The nanobody covered a surface of the ribonuclease P protein component from Fastidiosibacteraceae where a helix lay beside several strands, forming a hydrophobic patch fringed with lysines. All structures and binding changes here were computed, and none came from laboratory measurement.

Target sequence: MQLNSLAKEFILDAKGFSLGFSRICQKVHTKHFSYLIAKGEDLHSGVGVITGKKKVKRAVQRNLCRRLNKEMFRQHKALFEKTMLIVVTNHNAARATKEELWHSINEFLAKYA

Starting nanobody: QVQLQESGGGLVQAGGSLRLSCAASGTIDDDDYRGWYRQAPGKERELVAGISSKKRPSYADSVKSRFTISRDNAKNTVYLQMNSLKPEDTAVYYCAAGDIDRWFELYWGQGTQVTVSS

Computed backbone of the complex, before any changes:
């Protein structure tokens, strides 16, 4: 039934990424992901996950990285009011287990919140 | 790091066209971001157009349908075709590049003046 647990309005499109890139005010690096935080009056709450084939070759693994970060965003929407969260997946995520990926996500939350 | 060189600015009459170019030197990976931003006197720098390594463009509402961003990856150059120019397009235009595959850093050119007379 639930094909998309995070409403489309919170998923960054190309314009959202372009707006966010010029407003980065904080960066949080973890083993598997880098988190770029953008704030500004012309920004709305949203999340975008960048997963490159060169860094994470398997589609199933790229989808896992996207899914976990979108779920974290959904669970903690109050932390991201008027904030664009850009998540960049690094090569360490290519063979990481779901548990290891969640460790990085929780490390981000601990540093950000 | 990346160095950016803008060219193509100048004075043009309303209704006219200009093409801006931005050549990058240094290594930019497959998953880079390139963009054009502008700043008019007394205003904040604003998005004009952006384009990803996959050539997916985005535009500010104020320039949509009049401006076209494109890139030539072989020349490491990004272009902004500006048609139907209006006096409110007068600004310093800056190109930007971001290396998305590494710790993201947005790099800026020095800017090129575009002046649209009525």
């Amino acid at each position: 039934m639930q094909l998309n647990s995070l409403a489309k309005e919170f998923i960054l499109d190309a314009k959202g990424f372009s707006l966010g890139f010029s407003r980065i005010c904080q960066k949080v690096h973890t083993k598997h992901f880098s988190y770029l935080i953008a704030k500004g009056e012309d920004l709305h709450s949203g999340v975008g996950v960048i997963t490159g084939k060169k860094k994470v070759k398997r589609a199933v693994q790229r989808n896992l990285c996207r899914r976990l970060n979108k779920e974290m965003f959904r669970q903690h929407k109050a932390l991201f009011e008027k904030t664009m969260l850009i998540v960049v997946t690094n090569h360490n995520a290519a063979r990481a287990t779901k548990e290891e990926l969640w460790h990085s996500i929780n490390e981000f939350l601990a540093k950000y919140a | 790091q990346v160095q950016l060189q803008e060219s193509g600015g100048g004075l043009v009459q309303a209704g006219g066209s200009l093409r801006l170019s931005c050549a990058a030197s240094g290594t930019i990976d497959d998953d880079d971001y390139r963009g054009w931003y502008r700043q008019a006197p007394g205003k904040e720098r604003e998005l004009v157009a952006g384009i990803s390594s996959k050539k997916r463009p985005s535009y500010a509402d104020s320039v949509k349908s009049r401006f076209t961003i494109s890139r030539d990856n072989a020349k490491n150059t990004v272009y902004l075709q500006m048609n139907s120019l209006k006096p409110e397009d007068t600004a310093v235009y800056y190109c930007a590049a971001g290396d998305i595959d590494r710790w993201f850093e947005l790099y800026w050119g020095q800017g090129t003046q575009v002046t649209v007379s009525s």

Numbering ran sequentially along each chain, with no antibody scheme. The nanobody's CDR3 lay across the target's Phe21, Leu36, Ile50 and Val88, while CDR1, CDR2 and framework residues met the helix around the target's Ser18. At each step a script mutated the reference, meaning the best design so far, which was initially the starting nanobody.

The first variant, F104W with E105L, was predicted to be a far weaker binder than the reference. In CDR3, Phe104 had packed against the target's Phe21 and Leu36, its backbone hydrogen-bonded to Lys27, while Glu105 had formed a salt bridge with that lysine. The variant had no reliable placement. Extra bulk, lost charge or both could have been responsible.

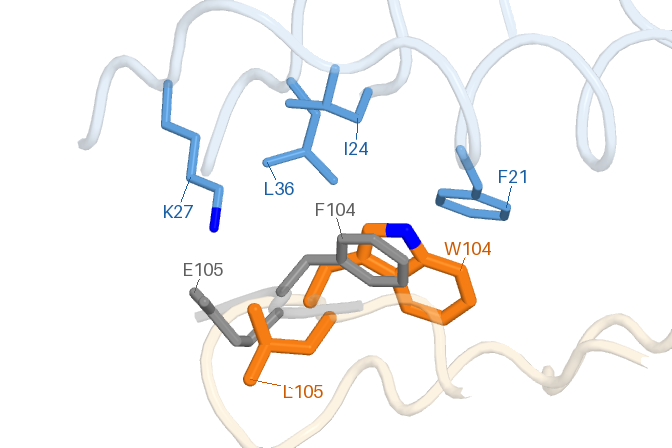
F104W and E105L near the target's Phe21, Lys27 and Leu36, with old side chains gray, new ones orange and target residues blue. Only one of the repeated predictions is pictured each time, with dashes for its possible hydrogen bonds; the text follows the consensus of the predictions, so the two can differ.

Assessed alone, F104L underperformed the reference in the prediction. Leucine still touched the target's Phe21, but the Leu36 contact and the backbone bond to Lys27 were gone. A smaller aliphatic side chain apparently covered this patch less well than the flat ring.

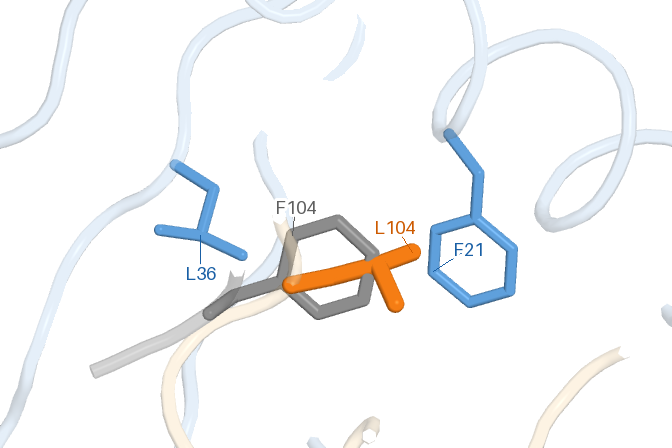
F104L beside the target's Phe21 and Leu36.

I read E105Y as a large loss for predicted binding. Tyrosine could not replace the charge pairing of Glu105 with the target's Lys27, and the complex became uncertain. Both replacements at this position had removed the acid, suggesting that the salt bridge mattered.

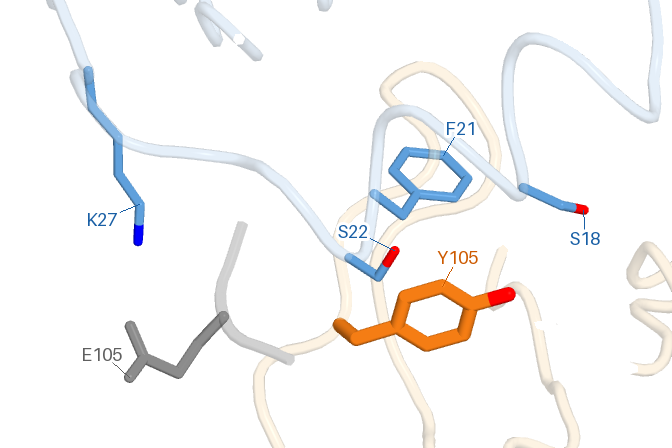
E105Y, overlaid on the reference pose, near the target's Phe21, Ser22 and Lys27.

With P57A and F104V, the modelled association seemed to deteriorate sharply, leaving no dependable pose. Pro57 in CDR2 had made no consistent contact, whereas Phe104 had rested on the target's Phe21 and Leu36. Shortening that side chain was the more obvious suspect, but this step could not separate the two mutations.

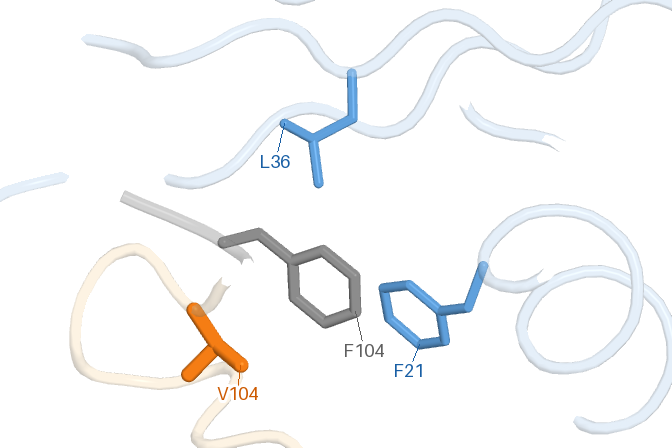
F104V near the target's Phe21 and Leu36.

The Y33L variant was computed to bind much more weakly than the reference. Tyr33 in CDR1 had hydrogen-bonded to the target's Ser18 and packed against both Ser18 and Phe21. Leucine offered neither a hydroxyl nor a ring, which may explain why no clear binding mode emerged.

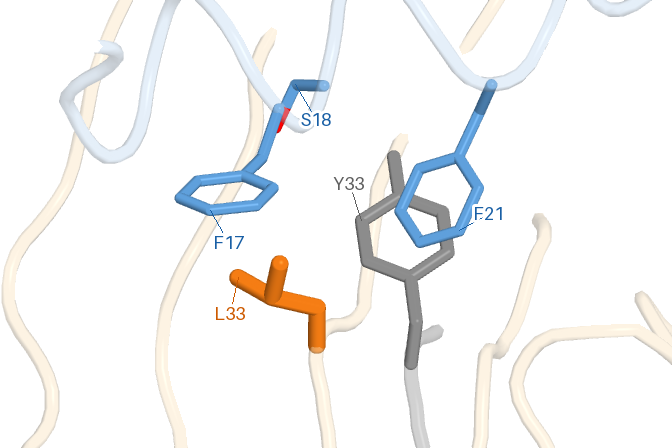
Y33L near the target's Phe17, Ser18 and Phe21.

Y33A with I100L fell far short of the reference in predicted binding. Alanine removed the ring that had met the target's Ser18 and Phe21, while leucine altered the branching of a CDR3 side chain seated against Phe21, Ile50 and Val88. The pose was unresolved, and the effect of I100L itself remained unknown.

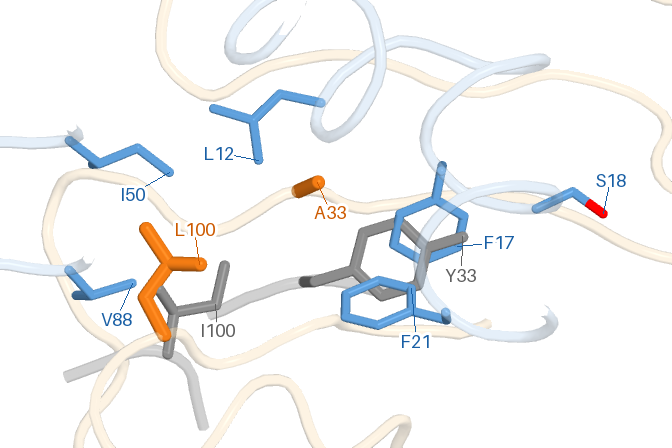
Y33A and I100L among the target's Ser18, Phe21, Ile50 and Val88.

To my eye, G50Y with L106M was a heavy loss for modelled binding. Gly50 in CDR2 had just grazed the target's Ser18, and Leu106 in CDR3 had packed against Phe21 and Ser22. No convincing complex remained. A tyrosine could have crowded the helix, although methionine might also have fitted poorly.

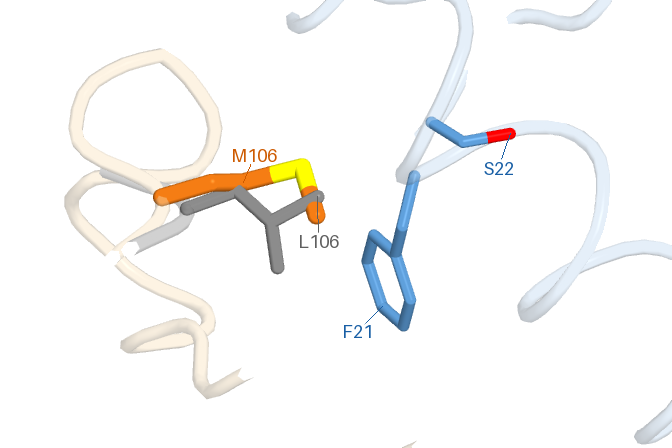
L106M, overlaid on the reference pose, beside the target's Phe21 and Ser22.

With G50A alone, the predicted association appeared to worsen greatly. Adding just a methyl group near the target's Ser18 left the nanobody without a trustworthy placement. The faint original contact did not explain so large an effect; perhaps space was tight, or the backbone needed glycine.

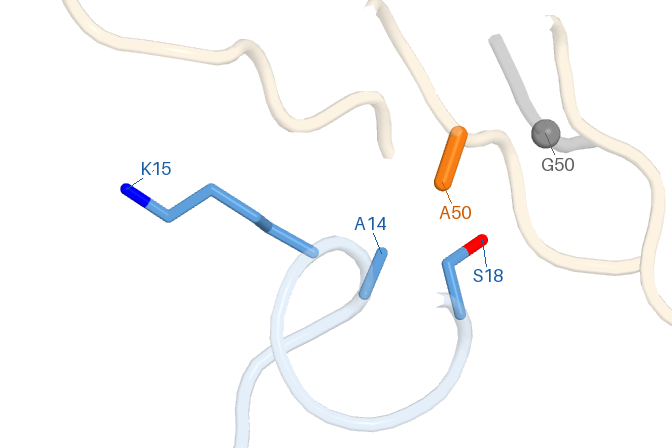
G50A near the target's Ala14, Lys15 and Ser18.

The single F104V variant came out as a much weaker binder in the calculation, with no settled pose. Valine was probably too short to span the target's Phe21 and Leu36 as the ring had. This mutation was thus enough to account for the earlier result with P57A.

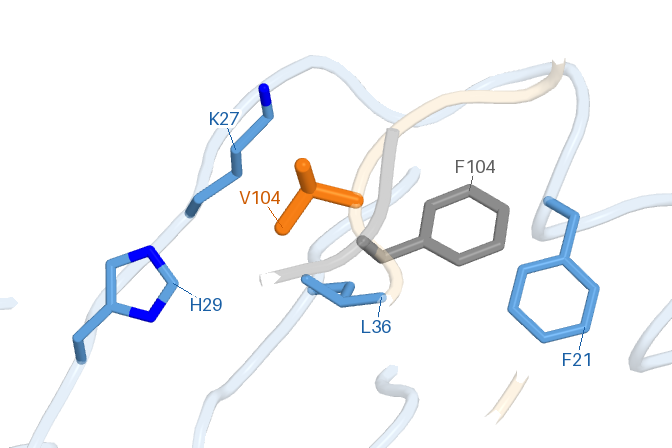
F104V near the target's Phe21, Lys27, His29 and Leu36.

Assessed together, Y33R and S58D were predicted to underperform the reference badly. Ser58 in CDR2 had lain against the target's Ala14 and Lys15 and shared Ser18 with Tyr33 as a hydrogen-bond partner. Both positions became charged, and the placement turned doubtful. Arginine may have been ill suited beside the target's Phe21, but neither mutation was isolated.

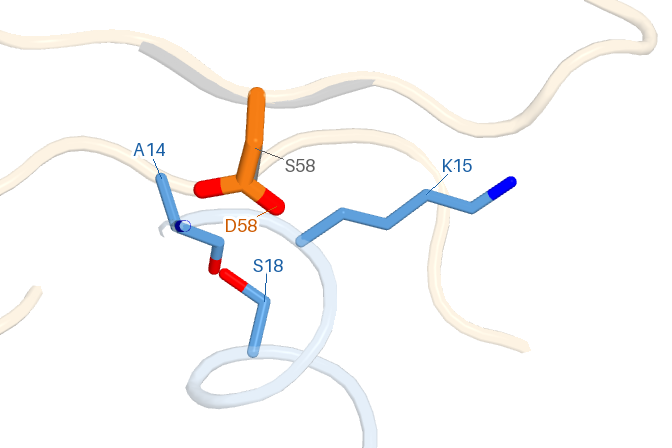
S58D, overlaid on the reference pose, near the target's Ala14, Lys15 and Ser18.

I took Y59G as a major loss for computed binding. Tyr59 in CDR2 had only brushed the target's Lys15, so its contacts hardly explained why the complex became uncertain. The ring may have supported the nanobody's own structure.

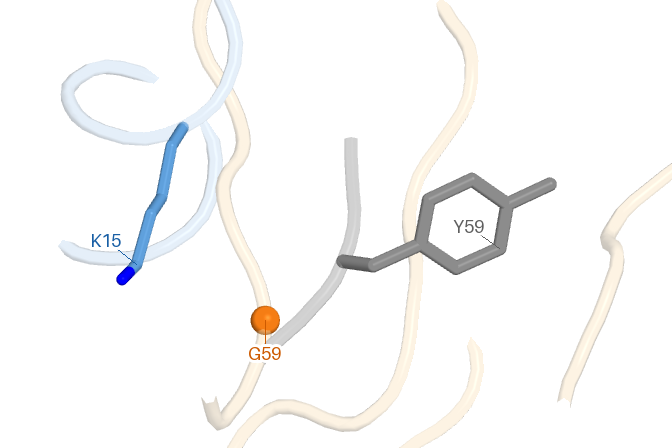
Y59G, overlaid on the reference pose, near the target's Lys15.

With L106S, the association was expected to deteriorate markedly. Leu106 had covered the target's Phe21 and Ser22, and the variant found no credible pose. A small polar serine presumably left that hydrophobic contact unfilled.

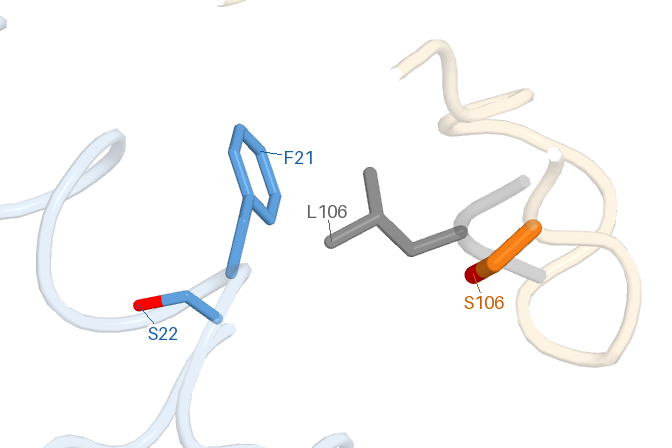
L106S, overlaid on the reference pose, beside the target's Phe21 and Ser22.

The variant carrying D31Y and S58G was predicted to be a far stronger binder, and it became the reference. Asp31 in CDR1 had grazed the target's Gly52, whereas Tyr31 made no persistent contact. Gly58 gave up serine's hydrogen bond to Ser18 and only skimmed Ala14 and Lys15. Meanwhile the nanobody's Phe104 gained packing against the target's Ile50 and lost its backbone bond to Lys27. The local contacts did not explain the gain. The nanobody may have settled differently on the hydrophobic patch, but neither mutation could be credited alone.

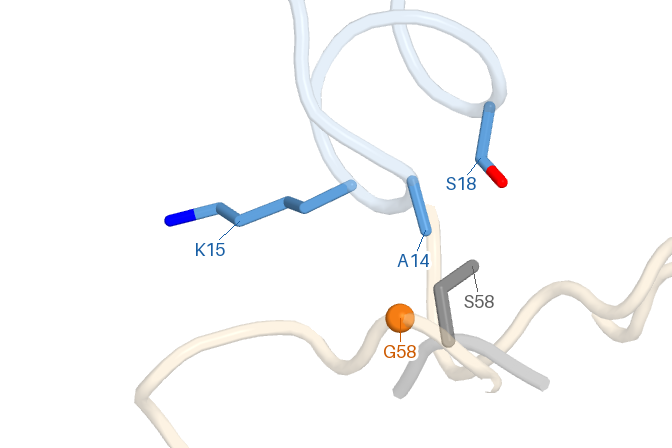
S58G near the target's Ala14, Lys15 and Ser18.

On this background, Y59R with F104I performed far below the reference in the prediction, with no reliable complex. Arginine put a positive charge where Tyr59 had brushed the target's Lys15, and isoleucine removed the ring now lying on Phe21 and Ile50. Either could have hurt, given the earlier results at both positions.

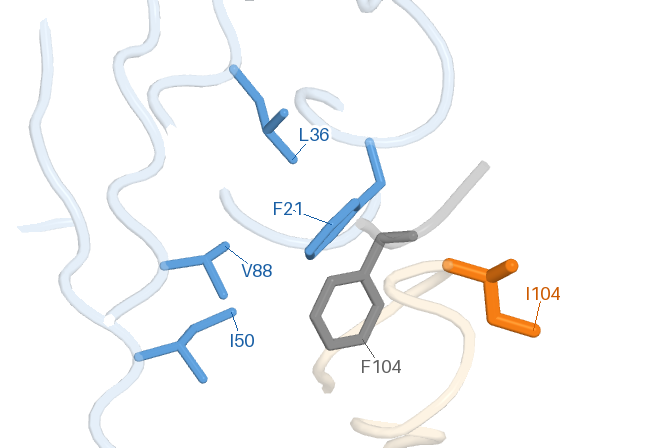
F104I among the target's Phe21, Leu36, Ile50 and Val88.

As I saw it, Y33A on its own was a severe loss for predicted binding. Alanine could supply neither the hydrogen bond to the target's Ser18 nor the ring's packing on Phe21, and the pose became indeterminate. The new reference evidently still relied on this tyrosine.

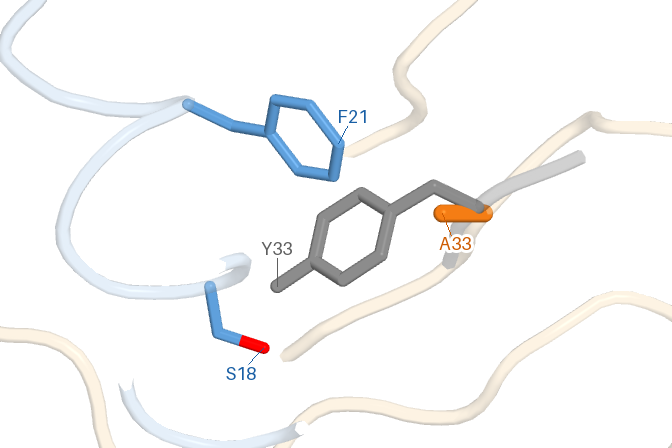
Y33A, overlaid on the reference pose, near the target's Ser18 and Phe21.

With G50S, the computed association seemed to fall away steeply, and no firm placement remained. A hydroxyl near the target's Ser18 might have offered a hydrogen bond, but serine fared poorly, as alanine had. This again suggested that the position tolerated little beyond glycine.

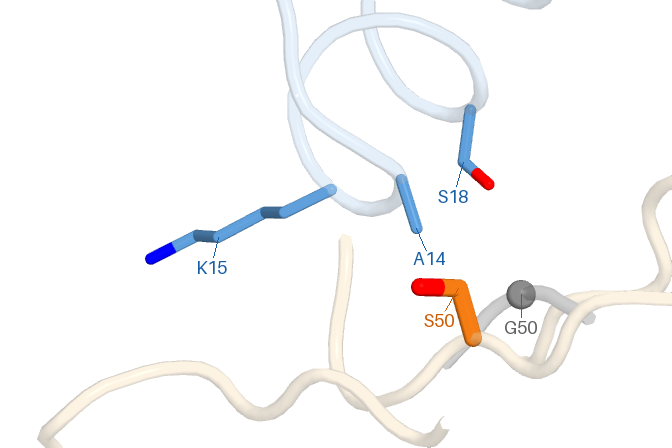
G50S near the target's Ala14, Lys15 and Ser18.

The W103L variant was modelled as a stronger binder than the reference, and it was kept. In the reference, Trp103 of CDR3 had packed against the target's His29, Ser34 and Val88 and hydrogen-bonded to Ser34. Leucine retained the packing on Ser34 and Val88 but lost the hydrogen bond and the His29 contact. Those losses could not explain an improvement, though a smaller hydrophobic side chain may have sat more easily against the strands.

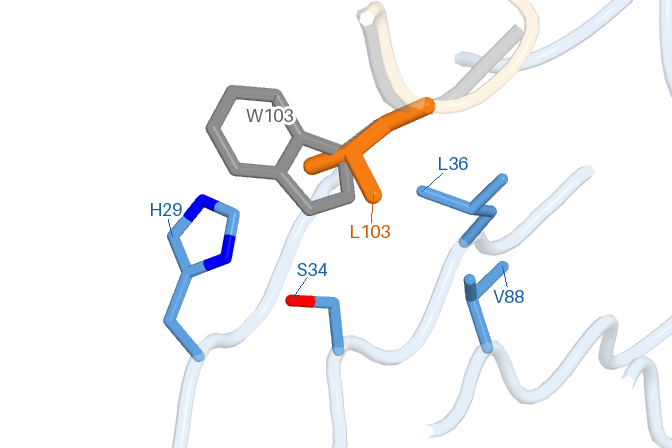
W103L near the target's His29, Ser34, Leu36 and Val88.

The best design overall carried D31Y, S58G and W103L. It was predicted to bind far better than the starting nanobody, with a confidently modelled interface.

Final nanobody: QVQLQESGGGLVQAGGSLRLSCAASGTIDDYDYRGWYRQAPGKERELVAGISSKKRPGYADSVKSRFTISRDNAKNTVYLQMNSLKPEDTAVYYCAAGDIDRLFELYWGQGTQVTVSS

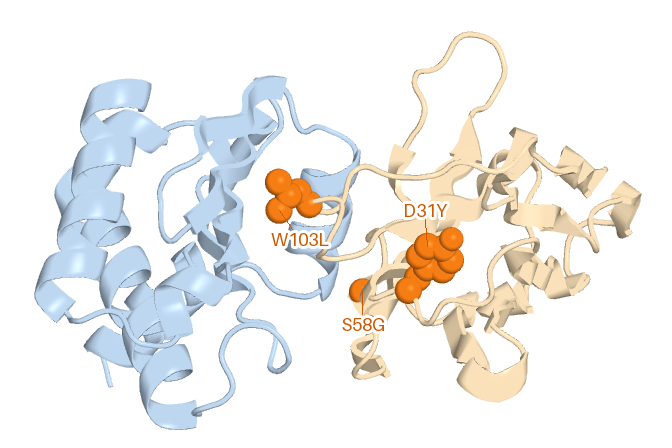
The final complex, with the target pale blue, the nanobody pale orange and the side chains that differ from the start as orange spheres.

For this target, the predictions favored hydrophobic cover around its Phe21. On the nanobody, that meant phenylalanine at 104 against the target's Phe21, Ile50 and Val88, leucine at 106 over Phe21 and Ser22, and tyrosine at 33 to pack on Phe21 while bonding to Ser18. Leucine was preferred to tryptophan at 103, beside Ile100 on the target's Val88. The framework residues Tyr37, Leu47 and Trp108 also met the helix, though they were never varied.

Around the rim, the favored design paired its Glu105, Asp61 and Asp101 with the target's Lys27, Lys15 and Lys55, respectively; of these acids, only Glu105 was probed. The nanobody's Lys54 remained close to the target's Lys53, a possible repulsion left untested. Tyr31 and Gly58 were supported only as a pair. The predictions argued against adding a side chain at 50, replacing the rings at 33, 59 or 104, removing the acid at 105, or putting a small polar residue at 106.